A leucine at the end of a glutamate-rich helix is the most distinctive residue of this site, a hydrophobic side chain in largely acidic surroundings. The target is a nuclear pore complex subunit from unclassified Bacteroidota, possibly a single domain of it, and the binder is a 79-residue minibinder. Nothing here has been assayed: every structure and every effect on binding is a model's prediction.

Target sequence: MDVLNLKGTDDTPTIVLNAEEKVFNISGRSLPEDAASFYNPVLTWLDDFATTQSGVAMKFEVKLEYFNTASSKLLLDIFSKLESINSNNGNSVNLEWYYEDDDEDMMEAGEEYSELVELNFTLKQY

Starting binder: SRLERILAEAQEHLAGREDQEAYEVAVDVFFTMRHEAWPTRREYRSTGENREQKLEDIELYRQIIPVAFDFIKYMRRLQ

Computed backbone of the complex, before any changes:
């Protein structure tokens, strides 16, 4: 599989999706002007992963300082794709959701996503 | 108020419906109101001038958010 490697900016997160190295990470700040266009490569990559990979234990890391409303909807789409990966081809997904010690909003967001999708969420304080 | 119109529109769209359009409306409502209810996220927000109105709006959002959330959970189980 090709590697997806997007360098973050002040308003867009760093994204690394590398099946060979088993790195699956979204980090930084997510305030894209057009969230659907920004995240489409991620959704496409996950679709390709679902059709070409099997038997992978995926640790998917999300460490966002902030994300806007439009990103919230695209994150749910991403997690829905991970849900499908977790259910098929002997793959498994553990989603690691990072939140700062005093960030109740980010902690609550992780808890809410964990109730919406059928994935193992590990909430990690830092 | 603006919030009452948003709630009324969501209720009208969701009245007894169990389809993809209703689900998408519920998702929009939930995340829009969740983000409005994040008062501790202060990247550039001024809290002095609009503070009282924001606190009243947040309290209303906190009443609506669980309803939208439960509907989303229900709809996802149907899929």
């Amino acid at each position: 599989m090709d590697v997806l490697n997007l360098k973050g900016t002040d308003d867009t997160p760093t994204i690394v999706l590398n099946a060979e190295e088993k790195v699956f990470n979204i980090s930084g700040r997510s305030l894209p002007e057009d969230a659907a266009s920004f995240y489409n490569p991620v959704l496409t990559w996950l679709d390709d992963f679902a059709t070409t990979q099997s038997g992978v234990a995926m640790k998917f890391e999300v460490k966002l300082e902030y994300f806007n409303t439009a990103s919230s909807k695209l994150l749910l789409d991403i997690f829905s794709k991970l849900e499908s990966i977790n259910s098929n081809n002997g793959n498994s997904v553990n989603l690691e959701w990072y939140y700062e010690d005093d960030d109740e909003d980010m902690m609550e967001a992780g808890e809410e996503y964990s109730e919406l999708v059928e994935l193992n969420f590990t909430l990690k304080q830092y | 108020s603006r919030l009452e119109r948003i709630l009324a529109e969501a209720q009208e769209h969701l009245a007894g419906r169990e389809d993809q359009e209703a689900y998408e409306v519920a998702v929009d409502v939930f995340f829009t109101m969740r983000h409005e209810a994040w008062p501790t996220r202060r990247e550039y927000r001024s809290t002095g001038e609009n503070r009282e109105q924001k606190l009243e709006d947040i309290e209303l959002y906190r009443q609506i958010i669980p309803v939208a959330f439960d509907f989303i959970k229900y709809m996802r189980r149907l899929q």

That leucine is the target's Leu116, against which the binder's third helix rests. The binder's second helix runs from the target's Lys73 and Ser72 to its Asp105 and Glu112. Each candidate carries one edit and is compared with the reference, the best design so far.

## Candidate 1: position 56

The edit is arginine in place of Glu56, a residue of the binder's third helix with no steady target contact. With it, the modelled complex seems about as tightly bound. Arg56 also stays clear of the target, which probably explains why reversing the charge matters so little. The reference is unchanged.

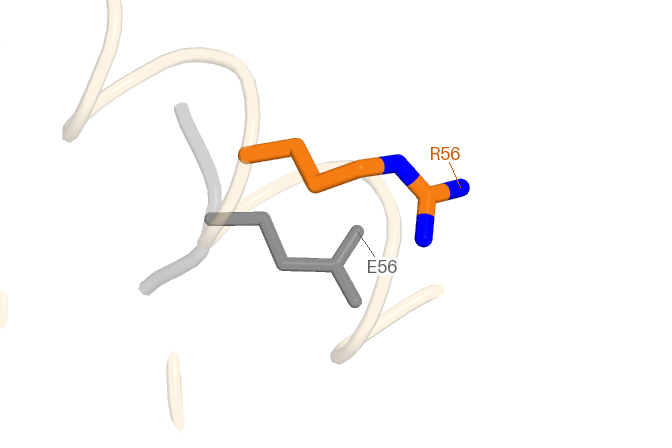
Arginine in place of Glu56, with the old side chain gray and the new one orange; target residues, blue in these close-ups, are too distant to appear here. In every panel, a dashed line is a polar contact in that particular model; the description keeps to bonds found in a majority of the models.

## Candidate 2: position 13

Tyrosine goes in place of His13, which lies in the binder's first helix and has no lasting contact with the target. This variant is predicted to bind more tightly than the reference. Tyr13 makes no steady contact either, so the interface does not explain the gain. The candidate becomes the reference.

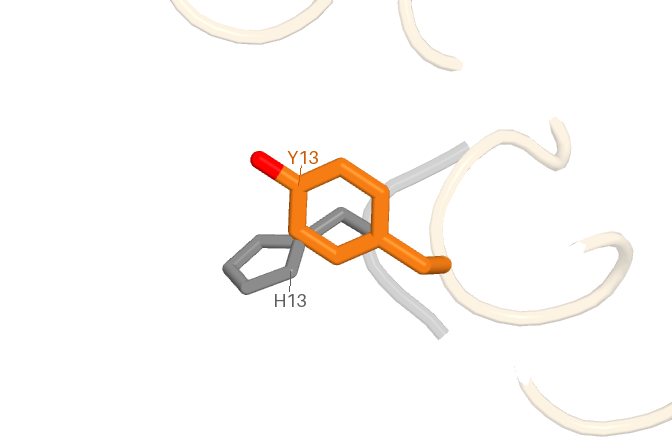
Tyrosine in place of His13, with the old binder laid onto the new pose and no target residue in range.

## Candidate 3: position 30

This candidate has serine in place of Phe30, whose ring in the second helix packs against the target's Glu112. Under this edit, the interface is expected to become far weaker. The model cannot place the binder with confidence, so no new contacts can be described. A small polar side chain presumably cannot replace the ring's broad packing surface. Phe30 stays.

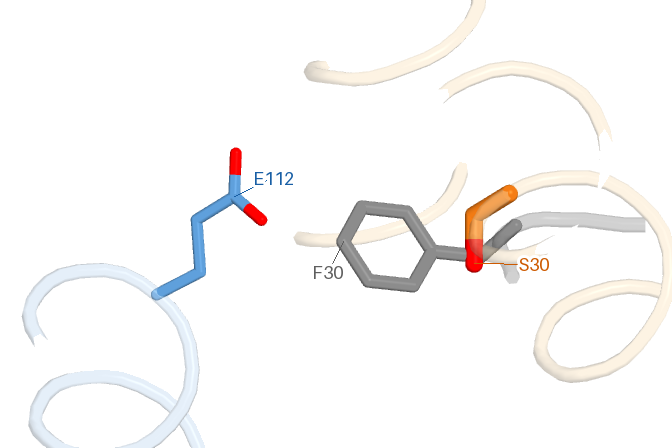
Serine in place of Phe30, shown with the target's Glu112.

## Candidate 4: position 28

The edit is glutamate in place of Asp28, a second-helix residue that forms a salt bridge with the target's Lys73. Judged against the reference, the predicted hold is neither firmer nor looser. Glu28 keeps the bridge, although the binder's Arg41 loses a hydrogen bond to the target's Tyr66. The flexible lysine can probably meet an acid of either length. The edit is not retained.

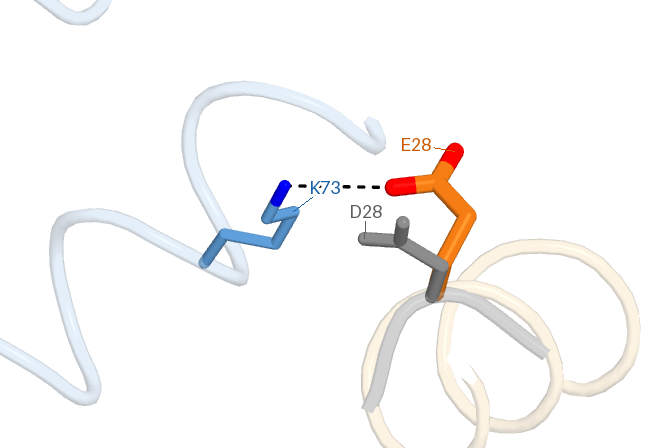
Glutamate in place of Asp28, shown with the target's Lys73.

## Candidate 5: position 30

Methionine goes in place of Phe30, the ring lying against the target's Glu112. When it enters the binder, computed affinity falls. Met30 only grazes the target's Leu116. The binder's Phe31 also loses its packing on the target's Leu76, and the binder's Thr40 its hydrogen bonds to the target's Asp105. Taken with the serine result, this suggests that the position needs the bulk and flat shape of a ring, which a flexible hydrophobic chain does not supply. The reference keeps Phe30.

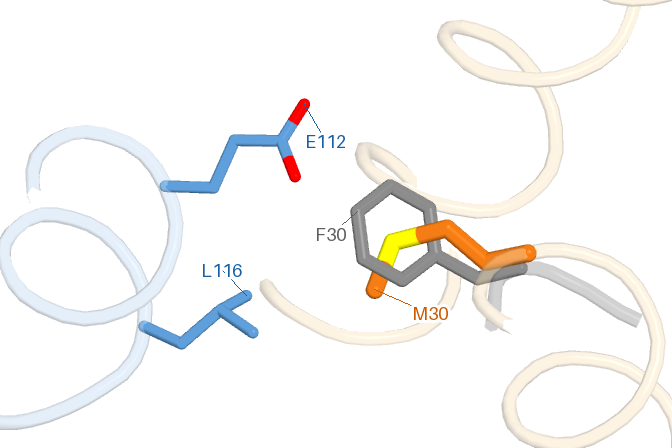
Methionine in place of Phe30, shown with the target's Glu112 and Leu116.

## Candidate 6: position 34

This candidate has glutamine in place of Arg34, which in the reference extends from the second helix to pack on the target's Glu112 and form a salt bridge with it. Against the target, the edit makes for a far better predicted binder.

Gln34 hydrogen-bonds to Glu112, and its neighbours shift. The binder's Asp28 now packs on the target's Lys73, His35 bonds to the backbone of the target's Phe67, and Trp38 exchanges the target's Tyr66 for Ala109. The binder's Phe31 leaves the target's Leu76, and Thr40 loses a backbone hydrogen bond to the target's Asp105. The shorter amide may let the helix seat better while still satisfying the glutamate. This candidate is the new reference.

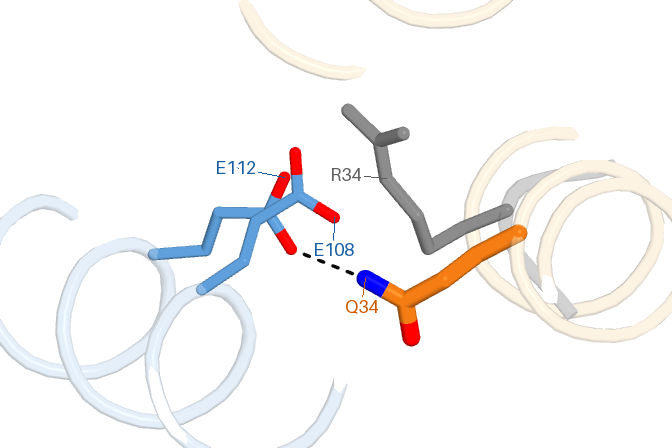
Glutamine in place of Arg34, shown with the target's Glu108 and Glu112.

## Candidate 7: position 34

The edit is alanine in place of Gln34, the hydrogen-bond partner of the target's Glu112. With it, the modelled complex seems far more loosely bound. Ala34 scarcely reaches Glu112. The binder's Phe31 regains the target's Leu76, and Trp38 moves from the target's Ala109 to Tyr66 and Met106. The binder's His35 loses its backbone hydrogen bond, and Arg41 its salt bridge to the target's Asp105. Shortening the side chain is evidently not enough, and glutamine probably combines suitable length with a polar tip. Gln34 stays.

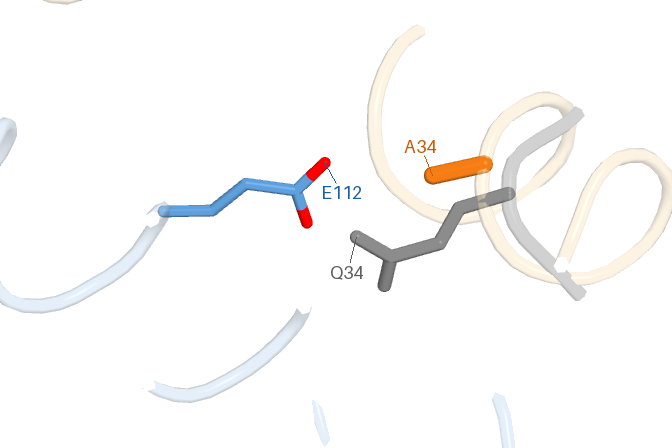
Alanine in place of Gln34, shown with the target's Glu112.

## Candidate 8: position 11

Glutamate goes in place of Gln11, a first-helix residue with no steady target contact. The variant is predicted to bind less tightly than the reference. Glu11 likewise has no partner, and the binder's Asp28 stops packing on the target's Lys73. Extra negative charge may be unfavorable opposite an acidic site, but the contacts offer no clear explanation. The edit is dropped.

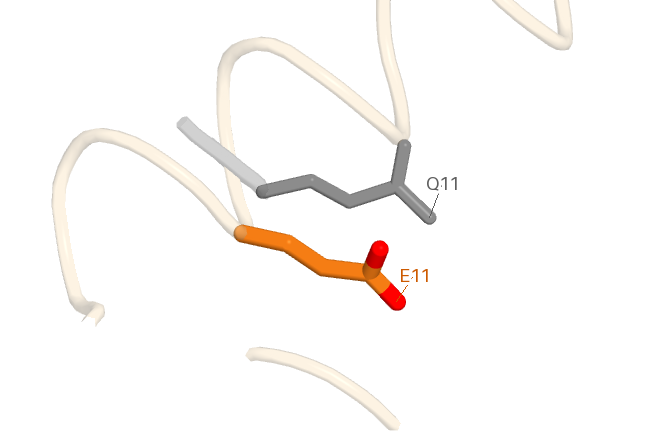
Glutamate in place of Gln11, with no target residue near enough to draw.

## Candidate 9: position 41

This candidate has histidine in place of Arg41, which in the reference forms salt bridges from the second helix to the target's Asp105 and Glu108. Under this edit, the interface is expected to weaken sharply. His41 finds no steady partner. The binder's Arg42 also loses its bridge to Asp105, and Asp28 its packing on the target's Lys73. Histidine is shorter and mostly uncharged, so it probably cannot engage this acidic cluster. Arg41 stays.

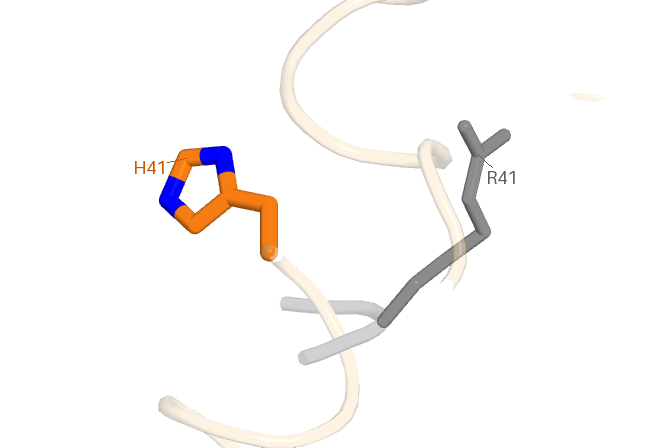
Histidine in place of Arg41, with the old binder laid onto the new pose and no target residue in range.

## Candidate 10: position 37

The edit is tyrosine in place of Ala37, a second-helix residue that makes no lasting target contact. Judged against the reference, the predicted hold is firmer. Tyr37 merely brushes the target's Glu108, but the binder's Arg41 and Arg45 gain salt bridges to the target's Glu104, on which Arg41 also packs. The binder's Asp28 loses its packing on the target's Lys73, and His35 its backbone hydrogen bond. The ring may act indirectly, by steering the nearby arginines toward the acids. The candidate becomes the reference.

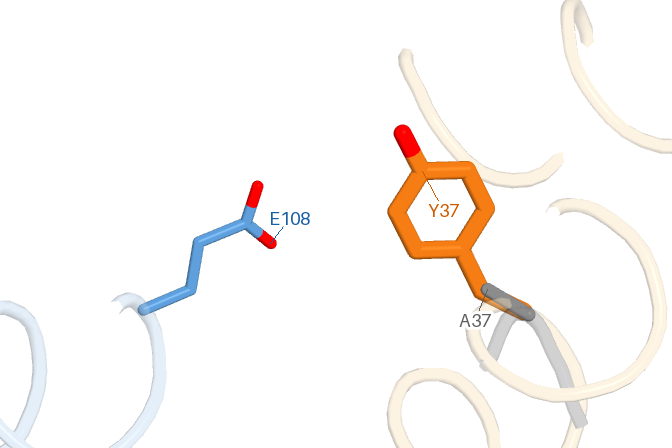
Tyrosine in place of Ala37, shown with the target's Glu108.

## Candidate 11: position 42

Tyrosine goes in place of Arg42, which forms a salt bridge from the second helix to the target's Asp105. When it enters the binder, computed affinity holds. Tyr42 has no steady contact, so the bridge appears dispensable, perhaps because the binder's Arg41 already pairs with that aspartate. The reference is unchanged.

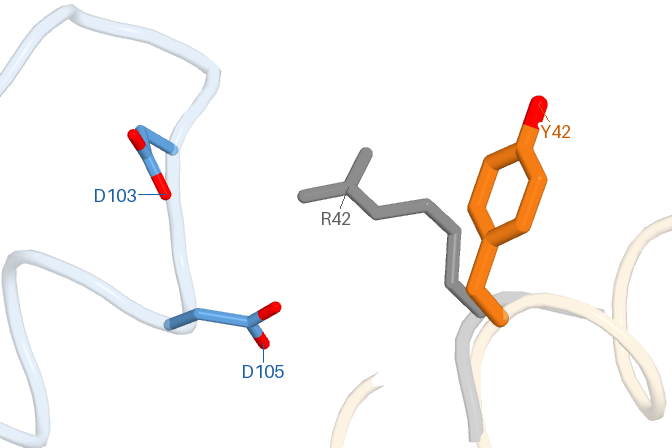
Tyrosine in place of Arg42, shown with the target's Asp103 and Asp105.

## Candidate 12: position 31

This candidate has tyrosine in place of Phe31, a second-helix ring that packs on the target's Ser72, Lys73 and Tyr113. Against the target, the edit makes for an essentially unchanged predicted binder. Tyr31 packs on the same residues, and the binder's Arg42 gains a salt bridge to the target's Asp103. The added hydroxyl seems to be accommodated without benefit. Phe31 stays.

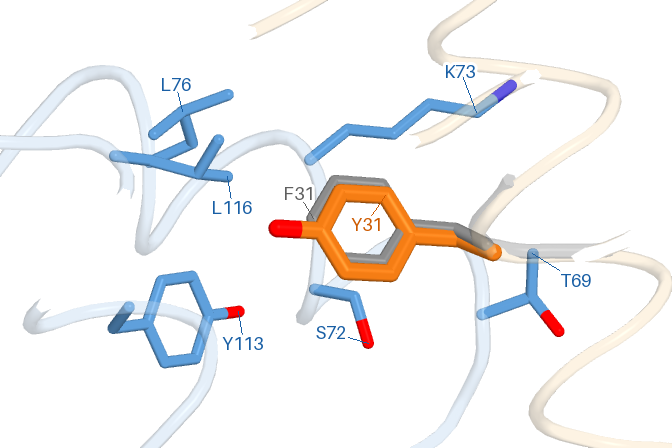
Tyrosine in place of Phe31, shown with the target's Thr69, Ser72, Lys73, Leu76, Tyr113 and Leu116.

## Candidate 13: position 31

The edit is valine in place of Phe31, the ring against the target's Ser72, Lys73 and Tyr113. With it, the modelled complex seems about as tightly bound. Val31 keeps Ser72 and Lys73 and trades Tyr113 for the target's Thr69. Since phenylalanine, tyrosine and valine fare alike, this patch probably accepts nonpolar packing of various shapes. The edit is not carried forward.

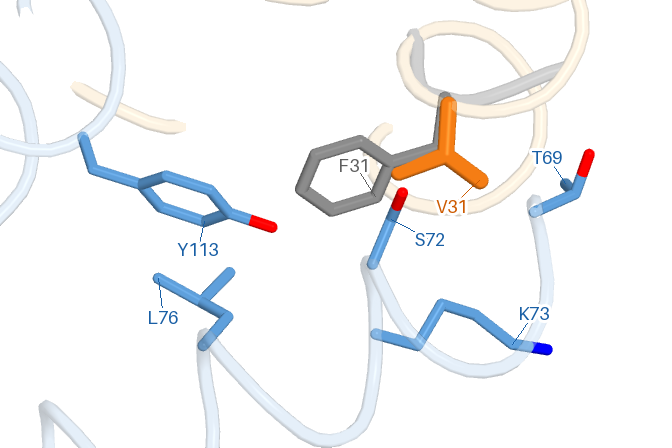
Valine in place of Phe31, shown with the target's Thr69, Ser72, Lys73, Leu76 and Tyr113.

## Candidate 14: position 76

Glutamate goes in place of the binder's Arg76. From the third helix, this arginine forms a salt bridge with the target's Glu83, hydrogen-bonds to its Ser80 and the backbone of its Leu116, and packs on that leucine. The variant is predicted to bind far less tightly than the reference. No reliable pose emerges. Glutamate would put negative charge beside Glu83 and cannot donate the arginine's hydrogen bonds, which likely accounts for the loss. Arg76 stays.

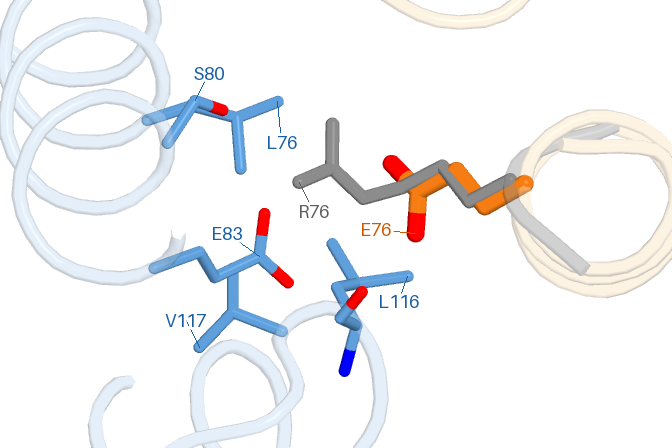
Glutamate in place of Arg76, with the variant laid onto the earlier design's pose beside the target's Leu76, Ser80, Glu83, Leu116 and Val117.

## Candidate 15: position 35

This candidate has phenylalanine in place of His35, a second-helix residue that packs on the target's Phe67, Asn68 and Thr69 and hydrogen-bonds to its Ser72. Under this edit, the interface is expected to become neither stronger nor weaker. Phe35 packs on all of these, including Ser72, without the hydrogen bond. A ring that covers the patch may matter more than polarity. The reference keeps His35.

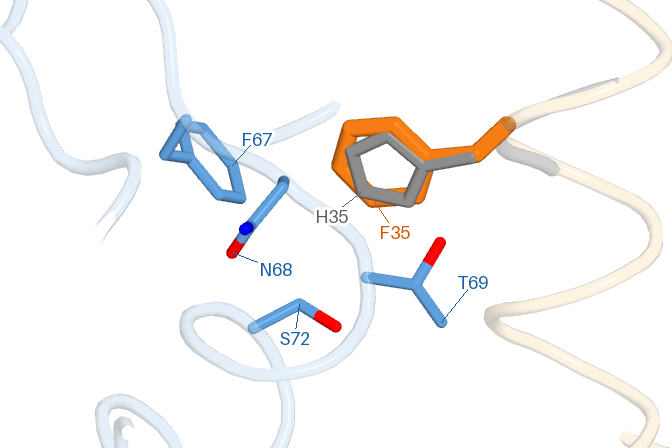
Phenylalanine in place of His35, shown with the target's Phe67, Asn68, Thr69 and Ser72.

## Candidate 16: position 32

The edit is lysine in place of Thr32, a second-helix residue in glancing contact with the target's Thr69. Judged against the reference, the predicted hold is about the same. Lys32 makes equally marginal contact, and its charge apparently finds no partner at this edge of the interface. The edit is not retained.

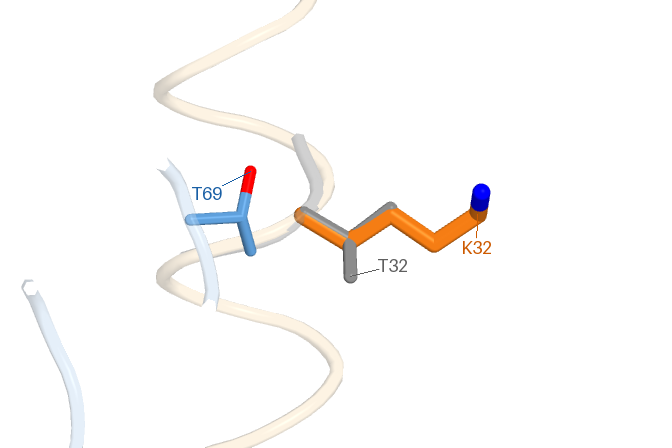
Lysine in place of Thr32, shown with the target's Thr69.

## Candidate 17: position 45

Histidine goes in place of Arg45, which forms a salt bridge from the second helix to the target's Glu104. When it enters the binder, computed affinity holds. His45 has no steady contact. The lost bridge probably adds little, since the binder's Arg41 also pairs with Glu104 in the reference. Arg45 stays.

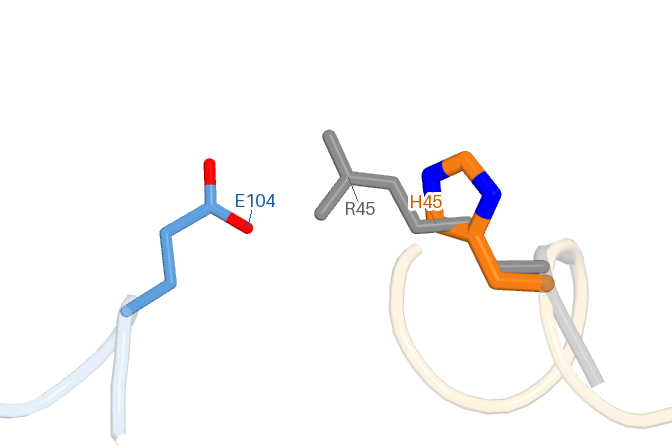
Histidine in place of Arg45, shown with the target's Glu104.

## The resulting design

The best design is candidate 10, which carries tyrosine in place of His13, glutamine in place of Arg34 and tyrosine in place of Ala37. It is predicted to bind far more tightly than the starting binder, and its interface is modelled with confidence.

Final binder: SRLERILAEAQEYLAGREDQEAYEVAVDVFFTMQHEYWPTRREYRSTGENREQKLEDIELYRQIIPVAFDFIKYMRRLQ

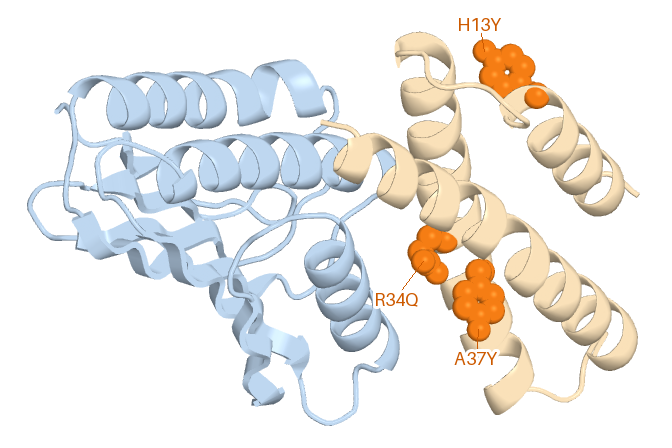
The final complex, with the target pale blue, the binder pale orange and the side chains that differ from the start as orange spheres.

## What the target wants

The predictions favor an interface carried by binder positions 30, 34, 41 and 76. Opposite the target's Glu112, they favor phenylalanine at 30 and glutamine at 34, where a neutral hydrogen bond does better than arginine's salt bridge. They favor arginine at 41, facing the target's Glu104, Asp105 and Glu108, and at 76, facing its Ser80, Glu83 and Leu116. The binder's Phe69, Ile72 and Lys73 also cover Leu116, and Trp38 lies on the target's Asp105 and Ala109, but these positions are untested.

Tyrosines at binder positions 13 and 37 improve predicted binding with little or no direct contact. Position 31 accepts an aromatic ring or valine, 35 either ring tried, and 28 either acid, while the arginine at 42 or at 45 can be replaced singly at no evident cost. The predictions argue against serine or methionine at 30, alanine at 34, histidine at 41, and an acid at 11 or, far more strongly, at 76.